Side-chain replacements in a minibinder against an Actinomyces AMP-binding enzyme domain

The target is an AMP-binding enzyme C-terminal domain-containing protein from Actinomyces, possibly just one domain of it. The site comprises an exposed strand and its flanking helices and loops.

Target sequence: MQWIRRRDSLVKVRGHRISTLEVRFAVEACPEVIGCVIDVVGAEVDAAEMVAYIAVVDGFNDLGSIQSFVSSELPEYMLPDRWVIVDDFPLNSNGKYDLRLLRSF

Starting 63-residue minibinder: MKAIIIEPKYKEAFKVLGKEDIKIINKAIKEIKELGKNPQTVYIEDKGKTYEFRIYEKEVKNQ

Predicted complex (target, then binder):
């Protein structure tokens, strides 16, 4: 079942075509990750920054291992520039992730 | 709401992390959250090269 993946965003970051879905799947492969949003800002000016927003299970303290695992799974150009580990993912009035609030970090 | 932000100076720094380096990063996060030692810069070494991470906590208001 791969038809859903064909509709996920392909973004150009510093000359590379990157699937944010592939980045998200690598992050979600960590069993302690309970939420993941991959955001790319500045893509239209070719100075794009990729940010990974993640939430982890309550009580999980080995945050550095998540970044290390994802780095072992992805080529360097697909790695997020910043990692933002939130206590809880904010939801908008529609029950979806509040990207505006996440971006304020 | 609060978040911990982890920013390497160069992305390849994530690829060189060993298990002891991960413990250093996790310790820095704990010191930020429990002791208020915010922000922190963490340095790791691999094959004679030094890699830098900035780690900090930031708070924003929910609406």
């Amino acid at each position: 079942m791969q038809w859903i993946r064909r509709r996920d965003s392909l973004v150009k970051v510093r000359g590379h075509r990157i699937s944010t879905l592939e980045v998200r799947f690598a992050v979600e492969a960590c069993p302690e990750v309970i939420g993941c949003v991959i955001d790319v800002v500045g893509a239209e000016v070719d100075a794009a920054e990729m940010v990974a927003y993640i939430a982890v299970v309550d009580g999980f303290n080995d945050l550095g291992s998540i970044q290390s695992f994802v780095s072992s799974e992805l080529p360097e150009y697909m790695l997020p520039d910043r990692w933002v580990i939130v206590d809880d993912f904010p939801l908008n009035s529609n029950g979806k992730y509040d990207l505006r609030l996440l971006r304020s970090f | 709401m609060k978040a911990i932000i982890i920013e390497p100076k160069y992305k390849e720094a994530f690829k060189v992390l060993g298990k002891e380096d991960i413990k250093i990063i996790n310790k820095a996060i704990k010191e930020i959250k429990e002791l208020g030692k915010n922000p922190q810069t963490v340095y790791i070494e691999d094959k004679g090269k030094t890699y830098e991470f900035r780690i900090y906590e930031k708070e924003v208001k929910n609406q």

The binder's first strand pairs with target W83, I85 and D87 through backbone hydrogen bonds. Its first helix meets target Q67, E76, L79 and D81, its second helix lies along target D62 to S68, and its third strand reaches target S104 and F105. All structures and binding outcomes here are computed rather than measured. Replacements are always in the binder, and each candidate derives from the baseline, the best design so far.

Relative to the starting baseline, I6->D/F14->L/K58->A is predicted to strongly disfavor complex formation. Originally, binder I6 rests on target I85, F14 on target Q67 and W83, and K58 on target F105. The candidate has no reliable pose, so lost packing is only a plausible cause.

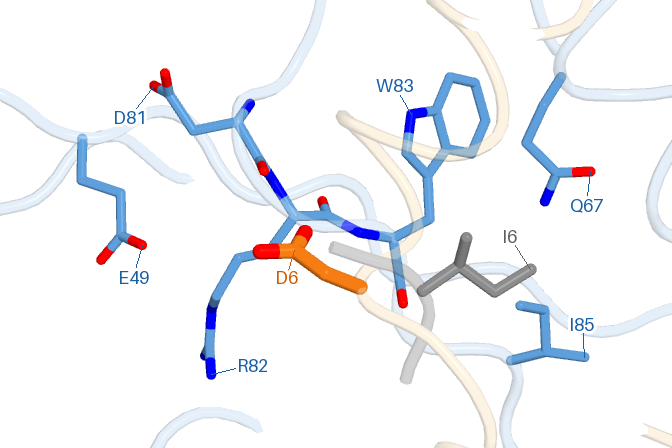
I6->D laid onto the earlier pose near target W83 and I85, with the old side chain gray, the new one orange and target residues blue. Here and below, any dashes link polar atoms that lie close in one sampled model; only those that persist from model to model count as bonds in the text.

With A3->V/V60->I, predicted binding goes down sharply. Binder A3 sits against target V86 and F105, and V60 against target S104 and F105. Both replacements add bulk and may crowd this patch, although the complex is too uncertain to show it.

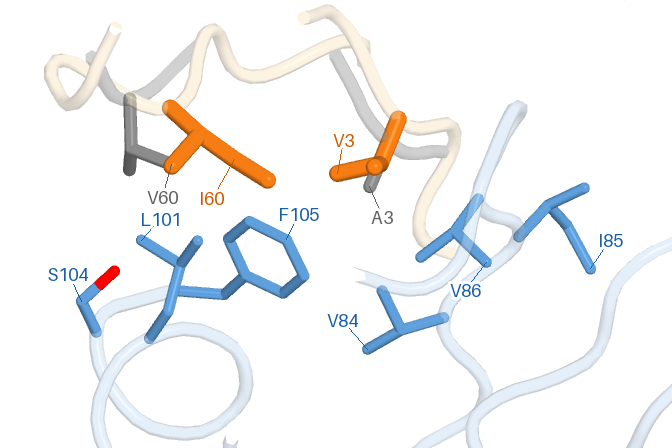
A3->V/V60->I with target V86, S104 and F105.

What Y10->E/L35->K does to predicted binding is improve it, and this candidate becomes the baseline. Neither loop position 10 nor second-helix position 35 touches the target consistently, before or after, so the contacts do not explain the gain.

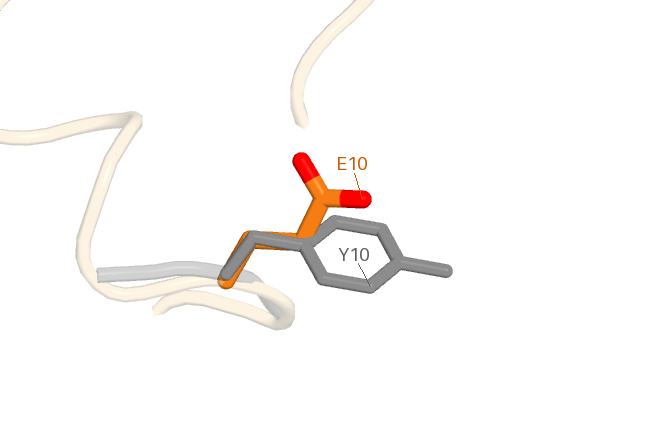
Y10->E, with no target residue near enough to draw.

For K11->D/V60->I, the computed result is a large loss. Binder K11, in the first helix, forms a salt bridge with target D81 and a hydrogen bond to the backbone of target L79. Aspartate could repel D81, but no dependable pose emerges, and V60->I may contribute.

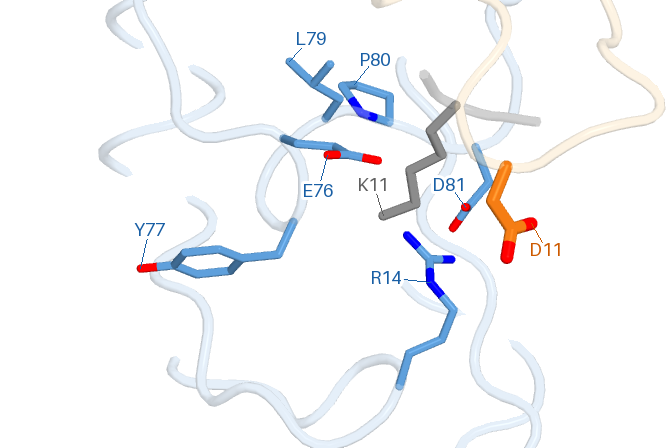
K11->D with target R14, L79 and D81.

With I5->L/K11->A, binding drops steeply in the model. Alanine cannot keep the salt bridge to target D81, while leucine reshapes a first-strand side chain that lies on target V84. The binder cannot be placed with confidence, and either change could be responsible.

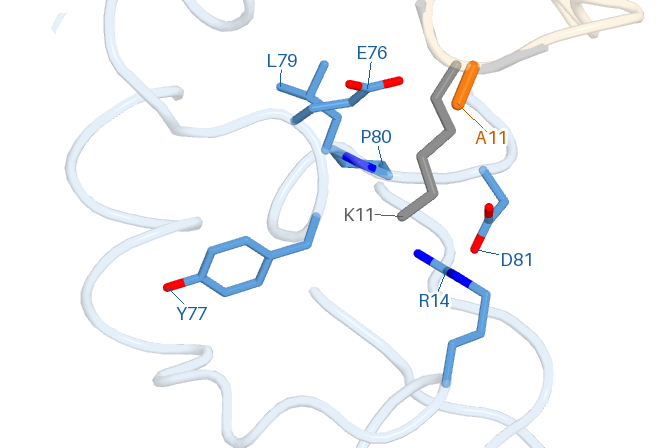
K11->A with target L79 and D81.

What I6->R/K15->E is expected to do to binding is weaken it greatly. Binder K15, in the first helix, hydrogen-bonds to the backbone of target S71 and L74 and lies against target E76. Glutamate cannot donate those bonds and may repel E76, while arginine puts a charge beside nonpolar target I85. No trustworthy pose is available to check either inference.

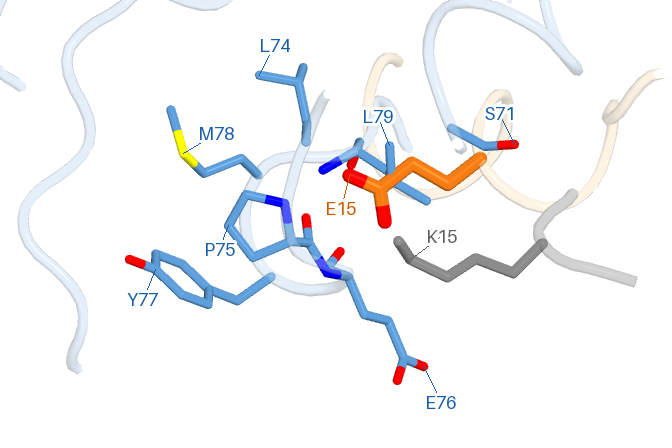
K15->E laid onto the earlier pose near target S71, L74 and E76.

Relative to the baseline, I4->V/K11->E is predicted to strongly disfavor the complex. Binder I4 bonds to target I85 through its backbone, which valine could also do. An acid facing target D81 is therefore the likelier cause, though the pose is unresolved.

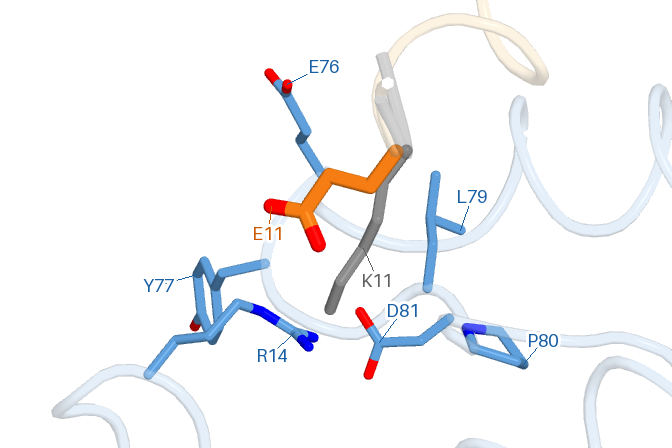
K11->E with target R14, E76 and D81.

For I6->L/K11->L/K61->H, modelled binding goes far down. Binder L6 keeps the strand pairing but shifts its packing from target I85 to W83, and loop residue 61 still only grazes target L101. Binder L11 touches target R14, E76 and L79 without the salt bridge or hydrogen bond, suggesting that packing alone is a poor substitute.

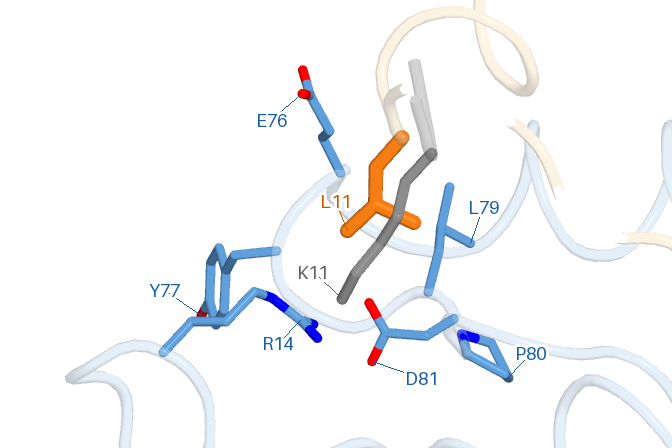
K11->L with target R14, E76 and L79.

What P8->Q/K15->P/V60->L does to predicted binding is essentially nothing, and the baseline stays. Binder P15 loses lysine's hydrogen bonds to target S71 and L74. Meanwhile, binder Q8 adds a backbone hydrogen bond from the first strand to target D81, and L60 reaches target L101, so gains may offset losses.

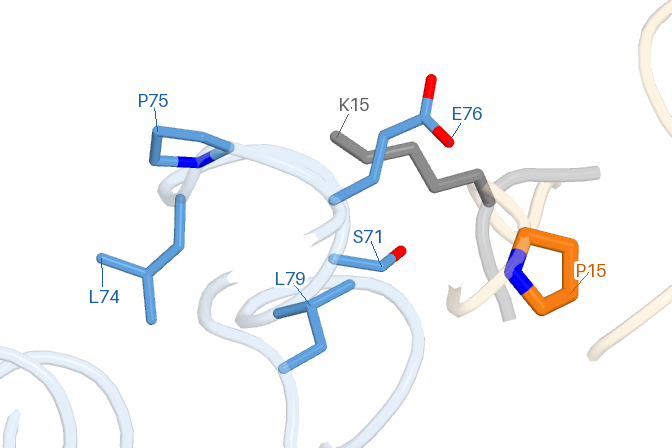
K15->P with target S71, L74 and L79.

For K11->R/E12->R/F14->Q, all in the first helix, the computed result is a large gain, and all three replacements enter the baseline. Binder R11 keeps the salt bridge to target D81 and lies against target R14 despite their like charge. Binder R12 forms a salt bridge with target E76, where E12 set one acid beside another.

Where binder F14 simply rested on target Q67 and W83, Q14 hydrogen-bonds to both and to the backbone of target P80. Its amide can both donate and accept hydrogen bonds, which appears to suit these polar groups. Binder L17 also gains contact with target Q67. This candidate alone cannot apportion the credit.

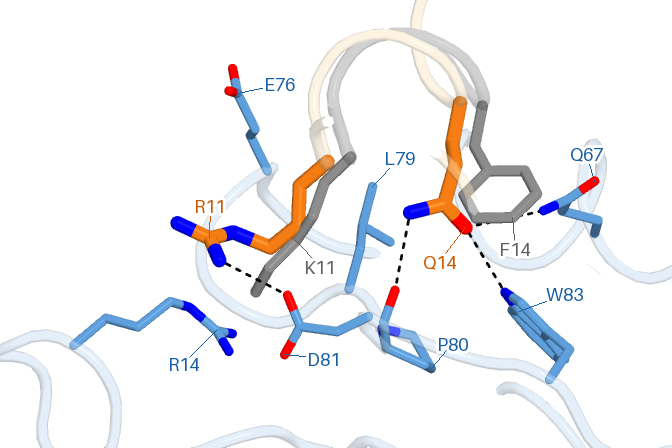
K11->R/F14->Q with target R14, Q67, P80, D81 and W83.

With the reversions R11->K/Q14->F, binding drops sharply in the model. Binder K11 bonds to the backbone of target A47 instead of pairing with target D81, and F14 trades glutamine's side-chain hydrogen bonds for packing against target L63, Q67 and W83. Binder R12 is still present, so it seems insufficient to sustain the gain.

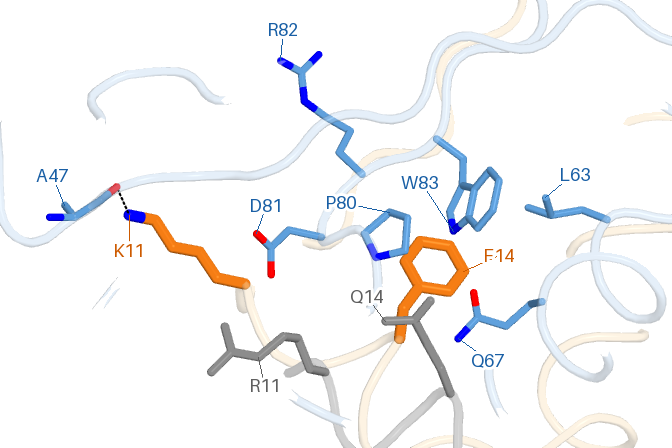
R11->K/Q14->F with target A47, L63, Q67 and W83.

What P8->Q/Y56->R does to predicted binding is weaken it. This time binder Q8 only brushes target D81. Binder R56, in the third strand, brings positive charge near target R82, and binder R12 loses its salt bridge to target E76. Poorer charge matching is a reasonable explanation.

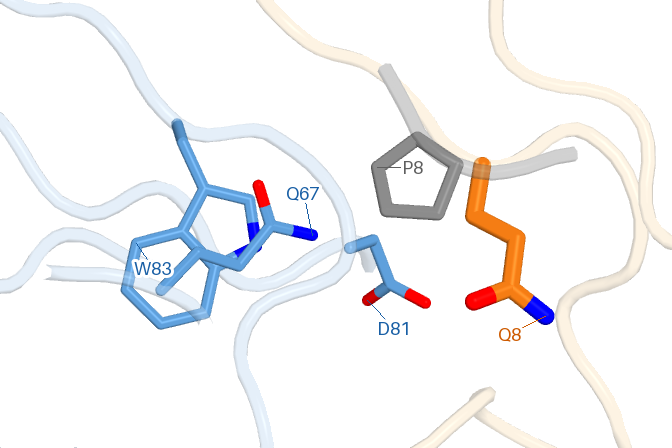
P8->Q with target Q67, D81 and W83.

Relative to the baseline, R11->K/I22->V seems to leave modelled complex formation about unchanged, and it is not carried forward. Here binder K11 retains the salt bridge to target D81, while V22, in the second helix, keeps target G64 and S65 but loses S68. Lysine thus appears adequate, which points to Q14->F as the main cost in the earlier double reversion, without isolating it.

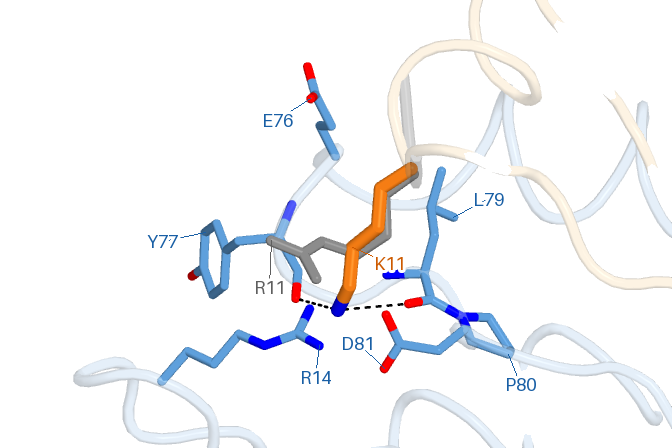
R11->K with target Y77, L79 and D81.

With A3->I/R11->W/V60->H, predicted binding goes down greatly. Tryptophan removes the charge that pairs with target D81, and the other replacements enlarge side chains beside target F105. Crowding is again possible, but the candidate yields no credible bound arrangement.

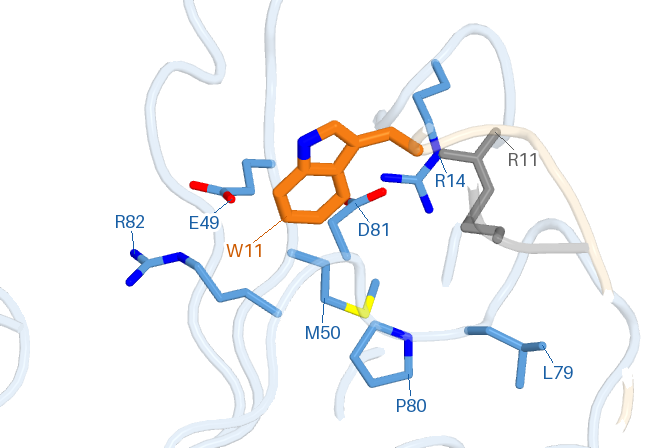
R11->W laid onto the earlier pose near target R14, L79 and D81.

What I4->L/R11->D does to computed binding is reduce it. Binder L4 keeps its backbone bond and adds packing against target I85, but D11 puts a like charge beside target D81, and binder A3 loses contact with target V86. The charge reversal probably outweighs the added packing.

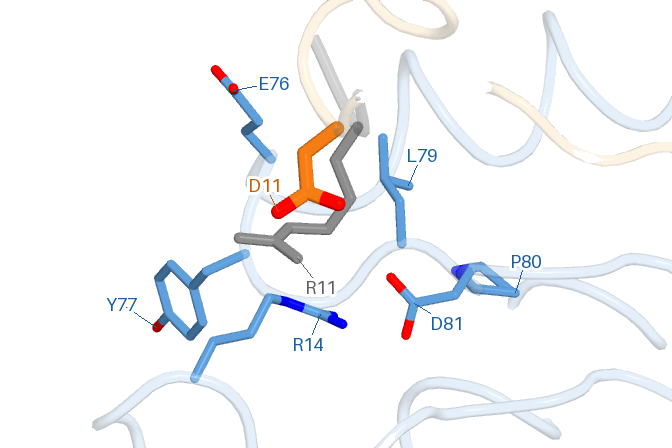
R11->D with target E76 and D81.

For P8->K/I29->L, the predicted result is a large loss. Binder L29, in the second helix, touches target L63 as isoleucine did. Binder K8 gains a salt bridge to target D81 while binder R11 loses its own, suggesting that the two compete for one partner.

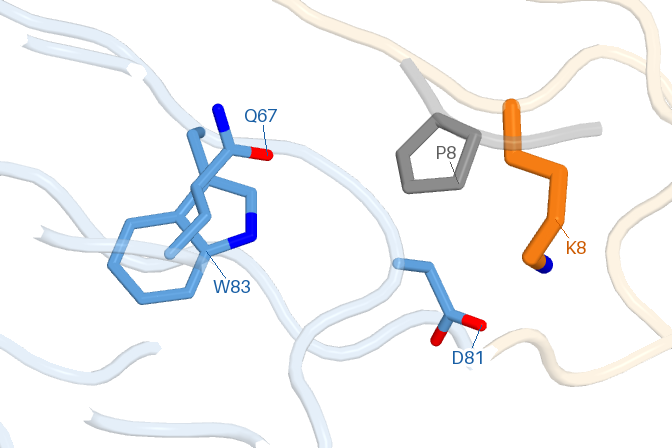
P8->K with target Q67, D81 and W83.

The best design overall carries Y10->E/K11->R/E12->R/F14->Q/L35->K. It is predicted to bind far better than the start, and its interface is modelled with confidence.

Final sequence: MKAIIIEPKERRAQKVLGKEDIKIINKAIKEIKEKGKNPQTVYIEDKGKTYEFRIYEKEVKNQ

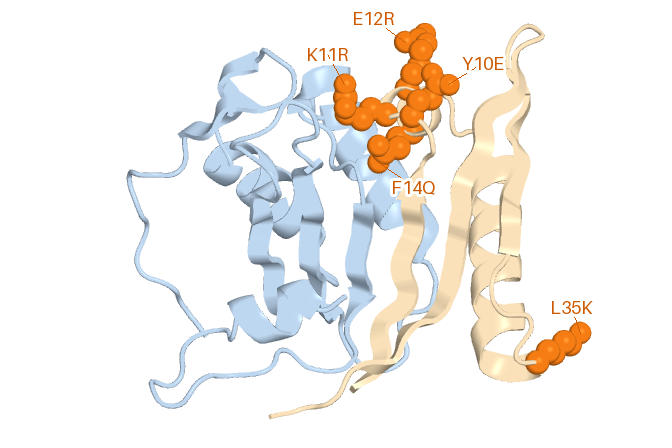
The whole final complex, with the target pale blue, the binder pale orange and side chains that differ from the start as orange spheres.

The predictions favor a binder whose first strand pairs with the target through positions 2, 4 and 6, with nonpolar M1, A3 and V60 around target F105 and I22, N26 and I29 along target D62 to S68. In the first helix they favor arginine or lysine at 11 for target D81, a hydrogen-bonding glutamine at 14 for target Q67, P80 and W83, and probably a positive residue at 12 for target E76. Binder E10 and K35 are favored as a pair, for reasons the contacts leave open.

Because the replacements come in groups, the features to avoid are inferred. The predictions disfavor acidic or uncharged residues at binder position 11, anything larger than alanine at 3, a charge at 6, an acid at 15, and positive charges that compete for target D81 or approach target R82.